# Exploring an antibody interface with a thioesterase domain-containing protein

The target is a thioesterase domain-containing protein: MIFPKNLSLDTLNQFGKGNMLEHLGIVFTKIGDDFIEATMPVDQRTKQPFGLLHGGASVVLAETLGSVASSCCVDPAKQYCIGLDINANHIKAVRDGLVRGIATPIHLGKKTHVWEIKILTEEDQLACISRITMAVLDKKS

The starting binder is an antibody Fv: VH: QVQLVQSGAEVKKPGASVKVSCKASGYTFTKYYINWVRQAPGQGLEWMGEIRPNSNRKYYDEKFQGRVTMTRDTSISTAYMELSRLRSDDTAVYYCARSIFKDLYAMDYWGQGTTVTVSS VL: DIQMTQSPSFLSASVGDRVTITCRASQSIQNYLAWYQQKPEKAPKRLIYKASKLQSGVPSRFSGSGSGTEFTLTISSLQPEDFATYYCQQGLYNPYTFGQGTKLEIK

A model of the two together, with the target as the first chain:
Amino acid sequence: MIFPKNLSLDTLNQFGKGNMLEHLGIVFTKIGDDFIEATMPVDQRTKQPFGLLHGGASVVLAETLGSVASSCCVDPAKQYCIGLDINANHIKAVRDGLVRGIATPIHLGKKTHVWEIKILTEEDQLACISRITMAVLDKKS
Amino acid sequence: QVQLVQSGAEVKKPGASVKVSCKASGYTFTKYYINWVRQAPGQGLEWMGEIRPNSNRKYYDEKFQGRVTMTRDTSISTAYMELSRLRSDDTAVYYCARSIFKDLYAMDYWGQGTTVTVSS
Amino acid sequence: DIQMTQSPSFLSASVGDRVTITCRASQSIQNYLAWYQQKPEKAPKRLIYKASKLQSGVPSRFSGSGSGTEFTLTISSLQPEDFATYYCQQGLYNPYTFGQGTKLEIK
């Protein structure tokens, strides 16, 4: 278990209130032993001008999952995590419904975390594959 | 012709373990999650957890954490649920049921159920 | 955990009646709501998923509605084979949870 035992979905979803996550309809749905999942709708909030899921919206979902997962792997009294780099390859176009993002760890080091995020269609086909590198920083000087 | 066929009824003493099997047929086993749900006599349905056959990832309800193990063998399209340190209140019918995200995790096909009786 | 509360717990009705069963979630589950029918000594059978989608092979007298926290299963003209126990289930947040059930009996 790489996450705290007392980590709850209610706690994660409170972070999404009043910000971009709420505006895009991003909701955390599962906390596993070594993964976190969230969903995002494919509708007017997340579509690009021609009616498909915007690639940038997929990247927001991926960034969110990786950043939150990293933050859950450190003591928030002592450390915080910031994004350094994200890449994404957009594979299958999505027209409607929902997508599901799954963040799994590639590397959980003292100074950096690296996460893989797969974003899947309702048919579990790969819509986007992403990797994010997070810096782990100390809070005190 | 989707089917989930479970192993037969079991009678166990307190402190023992039970392992229930669930053999899938009529679909691609790795495309669906397998849920385990139990029902005590005269009671409602209680979700125990899920296994994802493609990745072998699992989630257990906290009530069963430490006592339940869910496994699968993709070569024979079979899921397993093992419950240890059995108590009399574990007497129930145990179901496997498949689900998929496309259906928002609603369980479309259920096994016939396996009665587990724990008697002191 | 999401608490799912069904109403009523018991319902007595006659063949031909219109029956409604409600399910309330303790917080929004969007449309991640399923309805199941269970007859004695049988596995549950899925009737409705996505709150309102009718399972293939289920009679059109069954319908589901609602979103967020309030959901309804309706049987428009009750048939003898509809006397059973009905459960709602949410699938948005792990752990998934069921309502306590509604037993529908013949009057």

Numbering runs sequentially along each chain. Antibody residues are marked VH or VL, and unmarked residues belong to the target.

The site consists mostly of strands and loops. It combines the basic K30 and R100, the acidic D34, E37, E122 and E123, and nonpolar patches at L9 and V27 and at L98 and V99. VH covers R100 and the acidic residues, VL lies over L9, V27 and T29, and both reach K30. All structures and outcomes here are computed predictions, with no experiment behind them.

## VH R57F + VL Y96Q

What happens when an arginine becomes aromatic and a tyrosine becomes glutamine? Predicted affinity is much lower than for the starting Fv, which remains the working design.

VH R57, in CDR-H2, forms a salt bridge with D34 and rests against F35 and T104. Phenylalanine keeps only the F35 contact. In CDR-L3, VL Y96 lies against K30 and hydrogen bonds to it, whereas glutamine finds no lasting partner. Either swap could account for the drop.

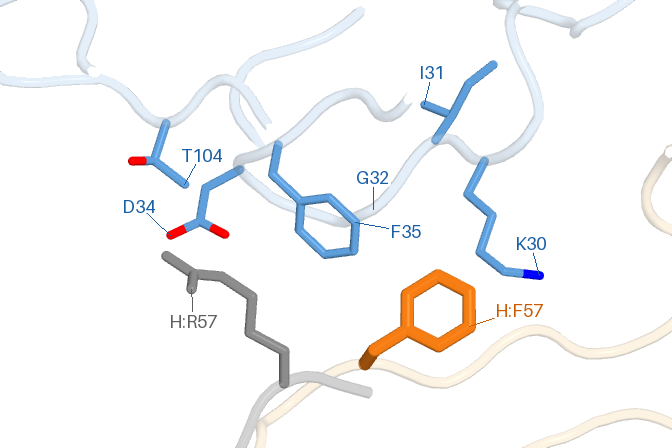
VH R57F is shown near D34, F35 and T104, with the old side chain gray, the new one orange and target residues blue. These views use one predicted model apiece and draw its polar contacts as dashes; the text goes by what most predictions agree on, which may be fewer bonds.

## VH Y33D + VL L92S

How do smaller, polar side chains fare in CDR-H1 and CDR-L3? This design is expected to be a weaker binder and is set aside.

VH Y33 hydrogen bonds to R100. Aspartate might seem a natural partner for arginine, but it makes no stable contact, perhaps because it is too short. Serine at VL 92 only grazes V27 and T29, where leucine sat against T29. The hydrogen bond from VH Y105 to R100 also disappears, and new contacts elsewhere, including VH L104 against L98, apparently do not compensate.

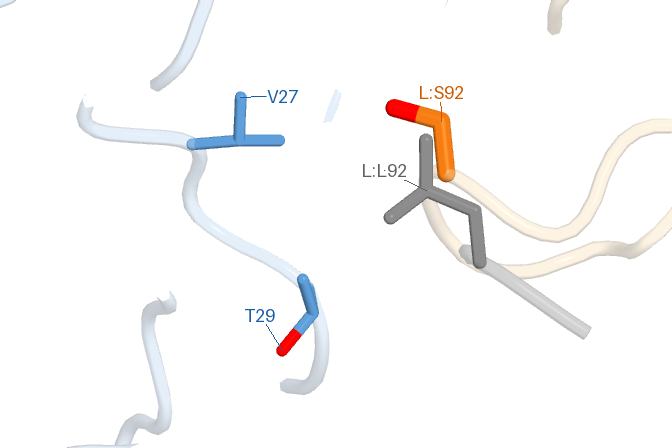
VL L92S is shown beside V27 and T29.

## VH E50Y

Can tyrosine stand in for a glutamate in CDR-H2? The swap is predicted to be severely damaging, so glutamate stays.

VH E50 forms a salt bridge with K30. With tyrosine there, the antibody cannot be placed reliably on the target, leaving no new contacts to interpret. The swap both removes a charge and adds a bulky ring, and this design alone cannot separate those effects.

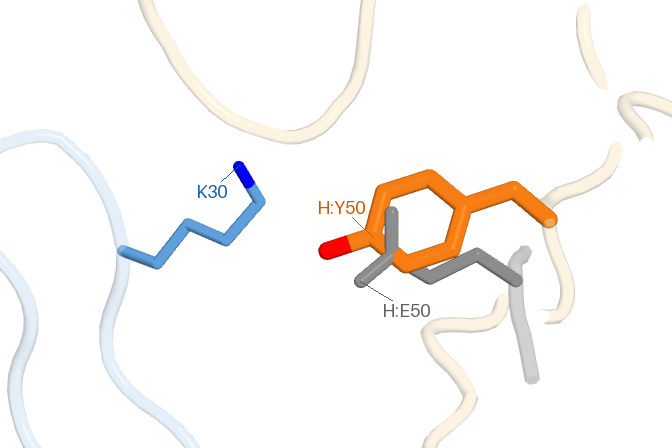
VH E50Y is shown with K30.

## VH K58V

What if a CDR-H2 lysine becomes valine? The swap is predicted to be tolerated, with no clear gain, and is not carried forward.

Both side chains merely brush F35. Although its neighbours in the sequence engage the target, VH 58 seems to contribute little directly.

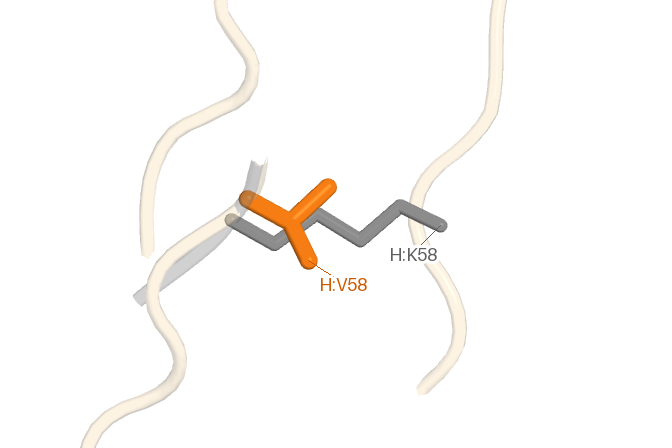
VH K58V is shown with no target residue close enough to draw.

## VL L92N + VL Y96E

Does CDR-L3 suit an amide near T29 and an acid near K30? Together they are predicted to diminish binding sharply, and neither is kept.

The swaps remove the leucine that rests on T29 and the tyrosine that hydrogen bonds to K30, and no dependable binding arrangement emerges. Glutamate could in principle pair with lysine, but placing opposite charges near each other does not guarantee a salt bridge. The share owed to each swap is unknown.

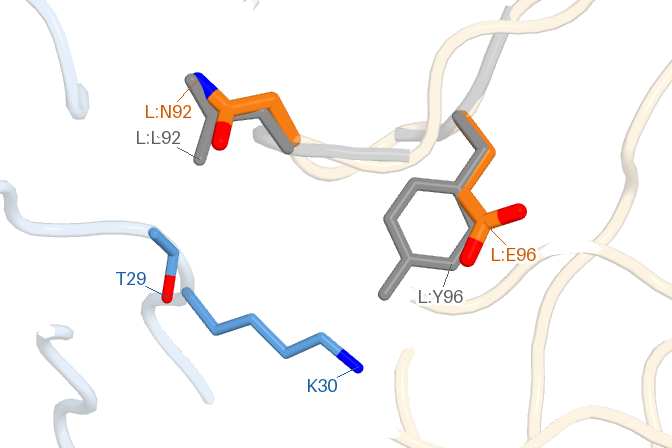
VL L92N + VL Y96E is overlaid on the working design's pose beside T29 and K30.

## VH F101Y

How much does an added hydroxyl matter in CDR-H3? Predicted affinity is far lower, and phenylalanine stays.

VH F101 nestles among T39, L98, V99, R100 and E122. Tyrosine retains R100 and E122 but loses the rest, and contacts shift elsewhere, with VH Y105 gaining a hydrogen bond to E37. A likely explanation is that this partly nonpolar niche has no room or bonding partner for the hydroxyl, which displaces the ring.

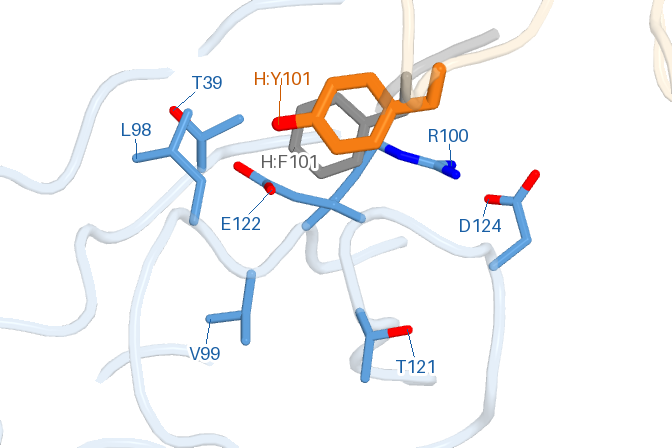
VH F101Y is shown among T39, L98, V99, R100 and E122.

## VL Q30I

What does isoleucine do in place of a CDR-L1 glutamine? The result is expected to be a weaker binder, so the working design is unchanged.

Either residue only skims V27. Across the interface, VH K102 stops resting against E123, but the contacts offer no clear explanation for the outcome.

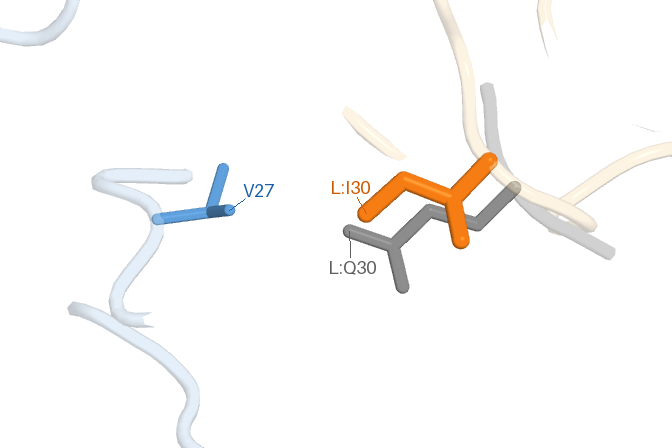
VL Q30I is shown next to V27.

## VH K102V + VL Y93R

What if CDR-H3 gives up a positive charge while CDR-L3 acquires one? The pair is predicted to be damaging and is not adopted.

Valine preserves the backbone hydrogen bond and packing that VH K102 makes with E122, but loses the salt bridge and packing with E123. Arginine at VL 93 still touches L9, trades V27 for T29 and forms a salt bridge with D10, while VL L92 loses its hold on T29. The new charge pair seems insufficient to offset these losses, though neither swap can be singled out.

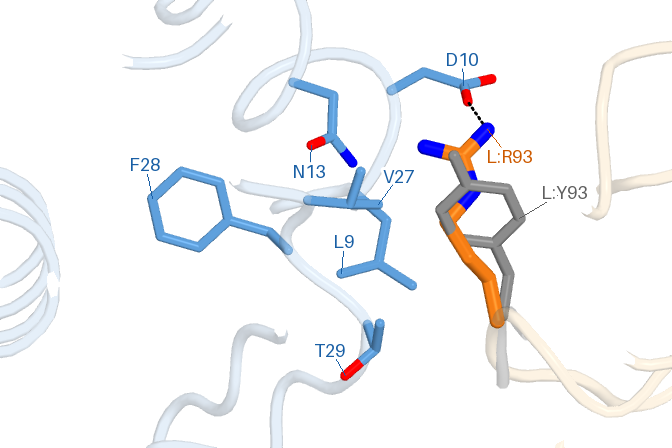
VL Y93R is shown with L9, D10, V27 and T29.

## VL Y93G

Does VL 93 need a side chain? Glycine is predicted to diminish binding, so tyrosine remains.

The tyrosine ring covers L9 and V27, whereas glycine scarcely reaches L9 and T29. Packing between VH K102 and E123 is lost as well. Covering the nonpolar patch probably matters, although glycine may also loosen the loop.

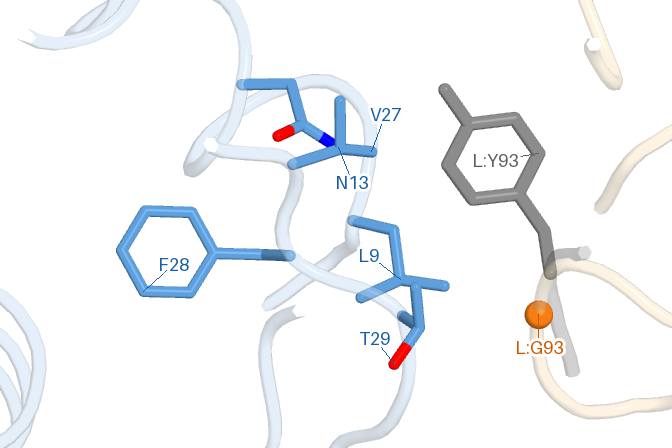
VL Y93G is shown near L9, V27 and T29.

## VH Y59W

How does a larger ring fare at this CDR-H2 position? Predicted affinity is about the same, and the working design keeps tyrosine.

VH Y59 leans on I31, while tryptophan lies against K30 and F35. Hydrogen bonds appear from VH Y33 to D124 and from VL N94 to the I31 backbone, but VH R52 and VH K102 lose some packing. Gains and losses may simply cancel.

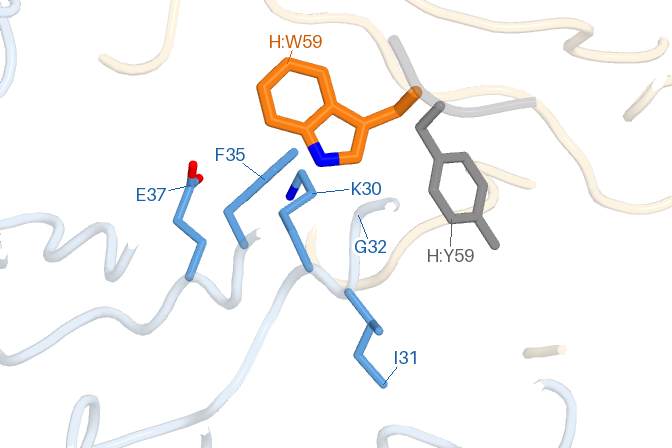
VH Y59W is shown with K30, I31 and F35.

## VH E50N

What if VH 50 becomes small and neutral? Asparagine is predicted to be tolerated, leaving binding about level, and is not taken forward.

The salt bridge with K30 disappears, but VH Y33 now hydrogen bonds to that lysine, and VH R52 switches its salt bridge from E37 to D124. The charge at VH 50 therefore looks dispensable, which suggests that tyrosine's difficulty there was bulk.

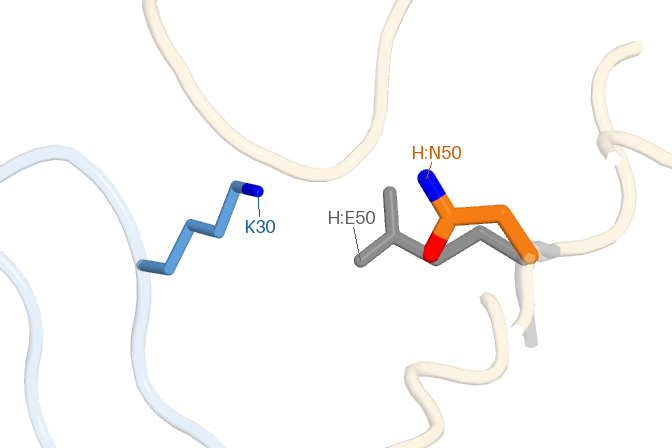
VH E50N is shown beside K30.

## VH Y105W

What does tryptophan do in place of a CDR-H3 tyrosine? It is predicted to boost binding greatly, and this becomes the working design.

VH Y105 hydrogen bonds to R100, whereas tryptophan lies against that arginine. A broad indole ring suits arginine's flat, charged end and its aliphatic stem, so better packing, possibly with a cation–π interaction, is a plausible cause. Because the swap is made alone, the gain belongs to it.

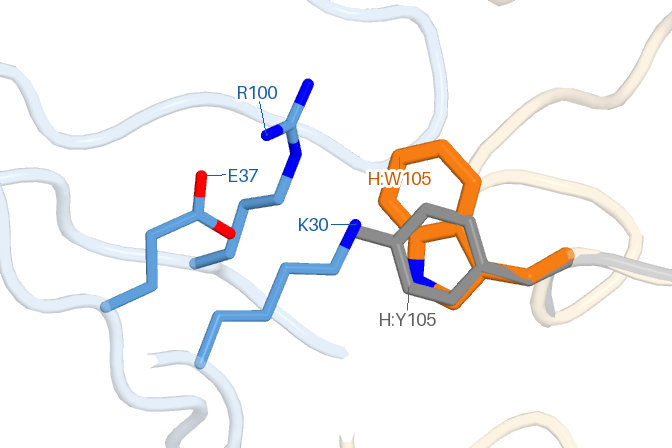
VH Y105W is shown with K30, E37 and R100.

## VL Y93F + VL Y96K

With VH W105 in place, what follows when these CDR-L3 tyrosines become phenylalanine and lysine? The pair is predicted to be advantageous, and both swaps join the working design.

In the preceding working design, VL Y93 touches L9, V27 and F28. Phenylalanine keeps L9 and V27, consistent with a ring suiting this patch. VL K96 gives up tyrosine's hydrogen bond to K30 and puts a positive charge near that lysine, which would ordinarily be unfavorable. VH Y59 gains contact with G32, but the contacts do not readily explain the improvement, and neither swap can take the credit alone.

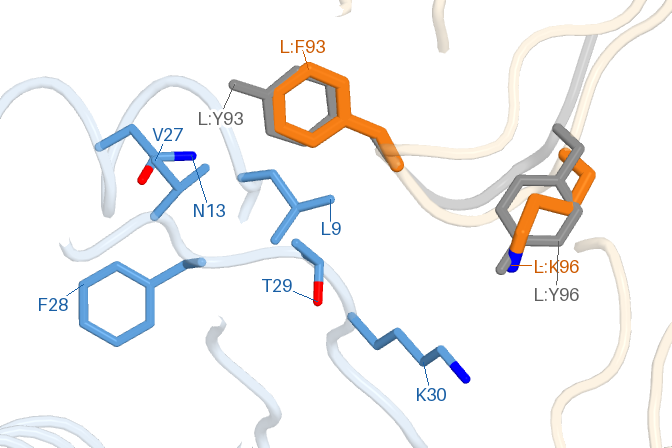
VL Y93F + VL Y96K is shown with L9, V27, F28 and K30.

## VH I100N

Does a polar residue in place of this CDR-H3 isoleucine make a difference? Predicted affinity is essentially unchanged, so isoleucine stays.

VH I100 has only glancing contact with E122 and E123, and asparagine has no persistent contact. VH K102 loses its packing against E123 at little apparent cost.

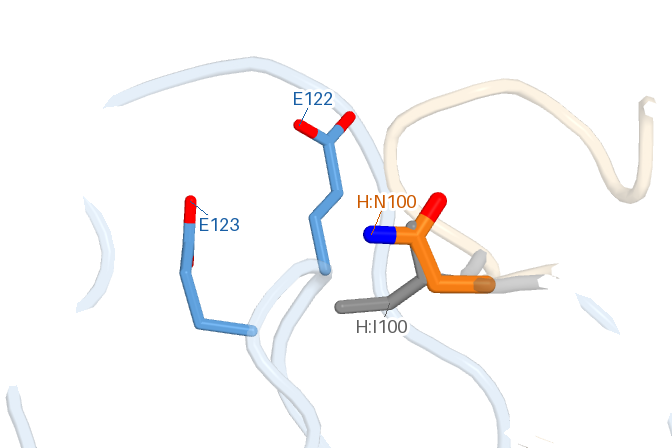
VH I100N is shown near E122 and E123.

## What this target wants from a binder

The best design overall carries VH Y105W + VL Y93F + VL Y96K and is expected to be a much stronger binder than the starting Fv, with a confidently modelled interface.

Its sequence is: VH: QVQLVQSGAEVKKPGASVKVSCKASGYTFTKYYINWVRQAPGQGLEWMGEIRPNSNRKYYDEKFQGRVTMTRDTSISTAYMELSRLRSDDTAVYYCARSIFKDLWAMDYWGQGTTVTVSS VL: DIQMTQSPSFLSASVGDRVTITCRASQSIQNYLAWYQQKPEKAPKRLIYKASKLQSGVPSRFSGSGSGTEFTLTISSLQPEDFATYYCQQGLFNPKTFGQGTKLEIK

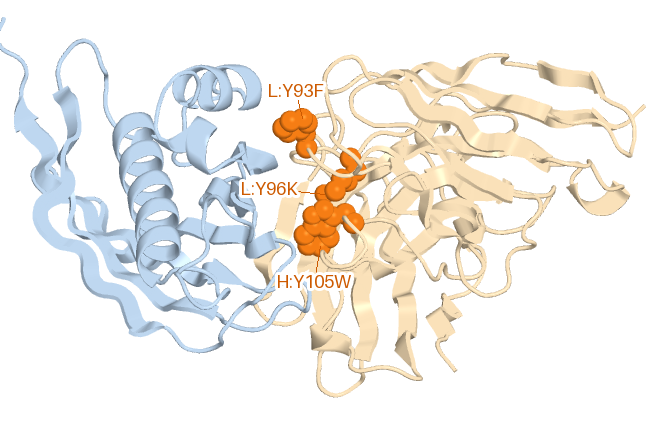
The whole final complex is shown with the target pale blue, the binder pale orange and the side chains of VH W105, VL F93 and VL K96 as orange spheres.

The predictions most clearly favor aromatic packing around R100, with tryptophan at VH 105 against the arginine and phenylalanine at VH 101 beside T39, L98 and V99. They also favor an aromatic ring at VL 93 over L9 and V27. Lysine at VL 96 is supported only in combination with VL F93 and VH W105.

The favored design retains VH Y33 bonded to R100, VH R57 paired with D34, VH K102 paired with E123, and VL L92 against T29. Each was changed only alongside another swap, so its individual importance is uncertain. The backbone hydrogen bond between VL N94 and T29 also persists.

There appears to be some freedom at VH 58, VH 59 and VH 100, and VH 50 accepts glutamate or asparagine. The predictions argue against a bulky ring at VH 50, a hydroxyl on the ring at VH 101, glycine at VL 93 and isoleucine at VL 30. They give no support to adding acids simply because K30 or R100 is nearby.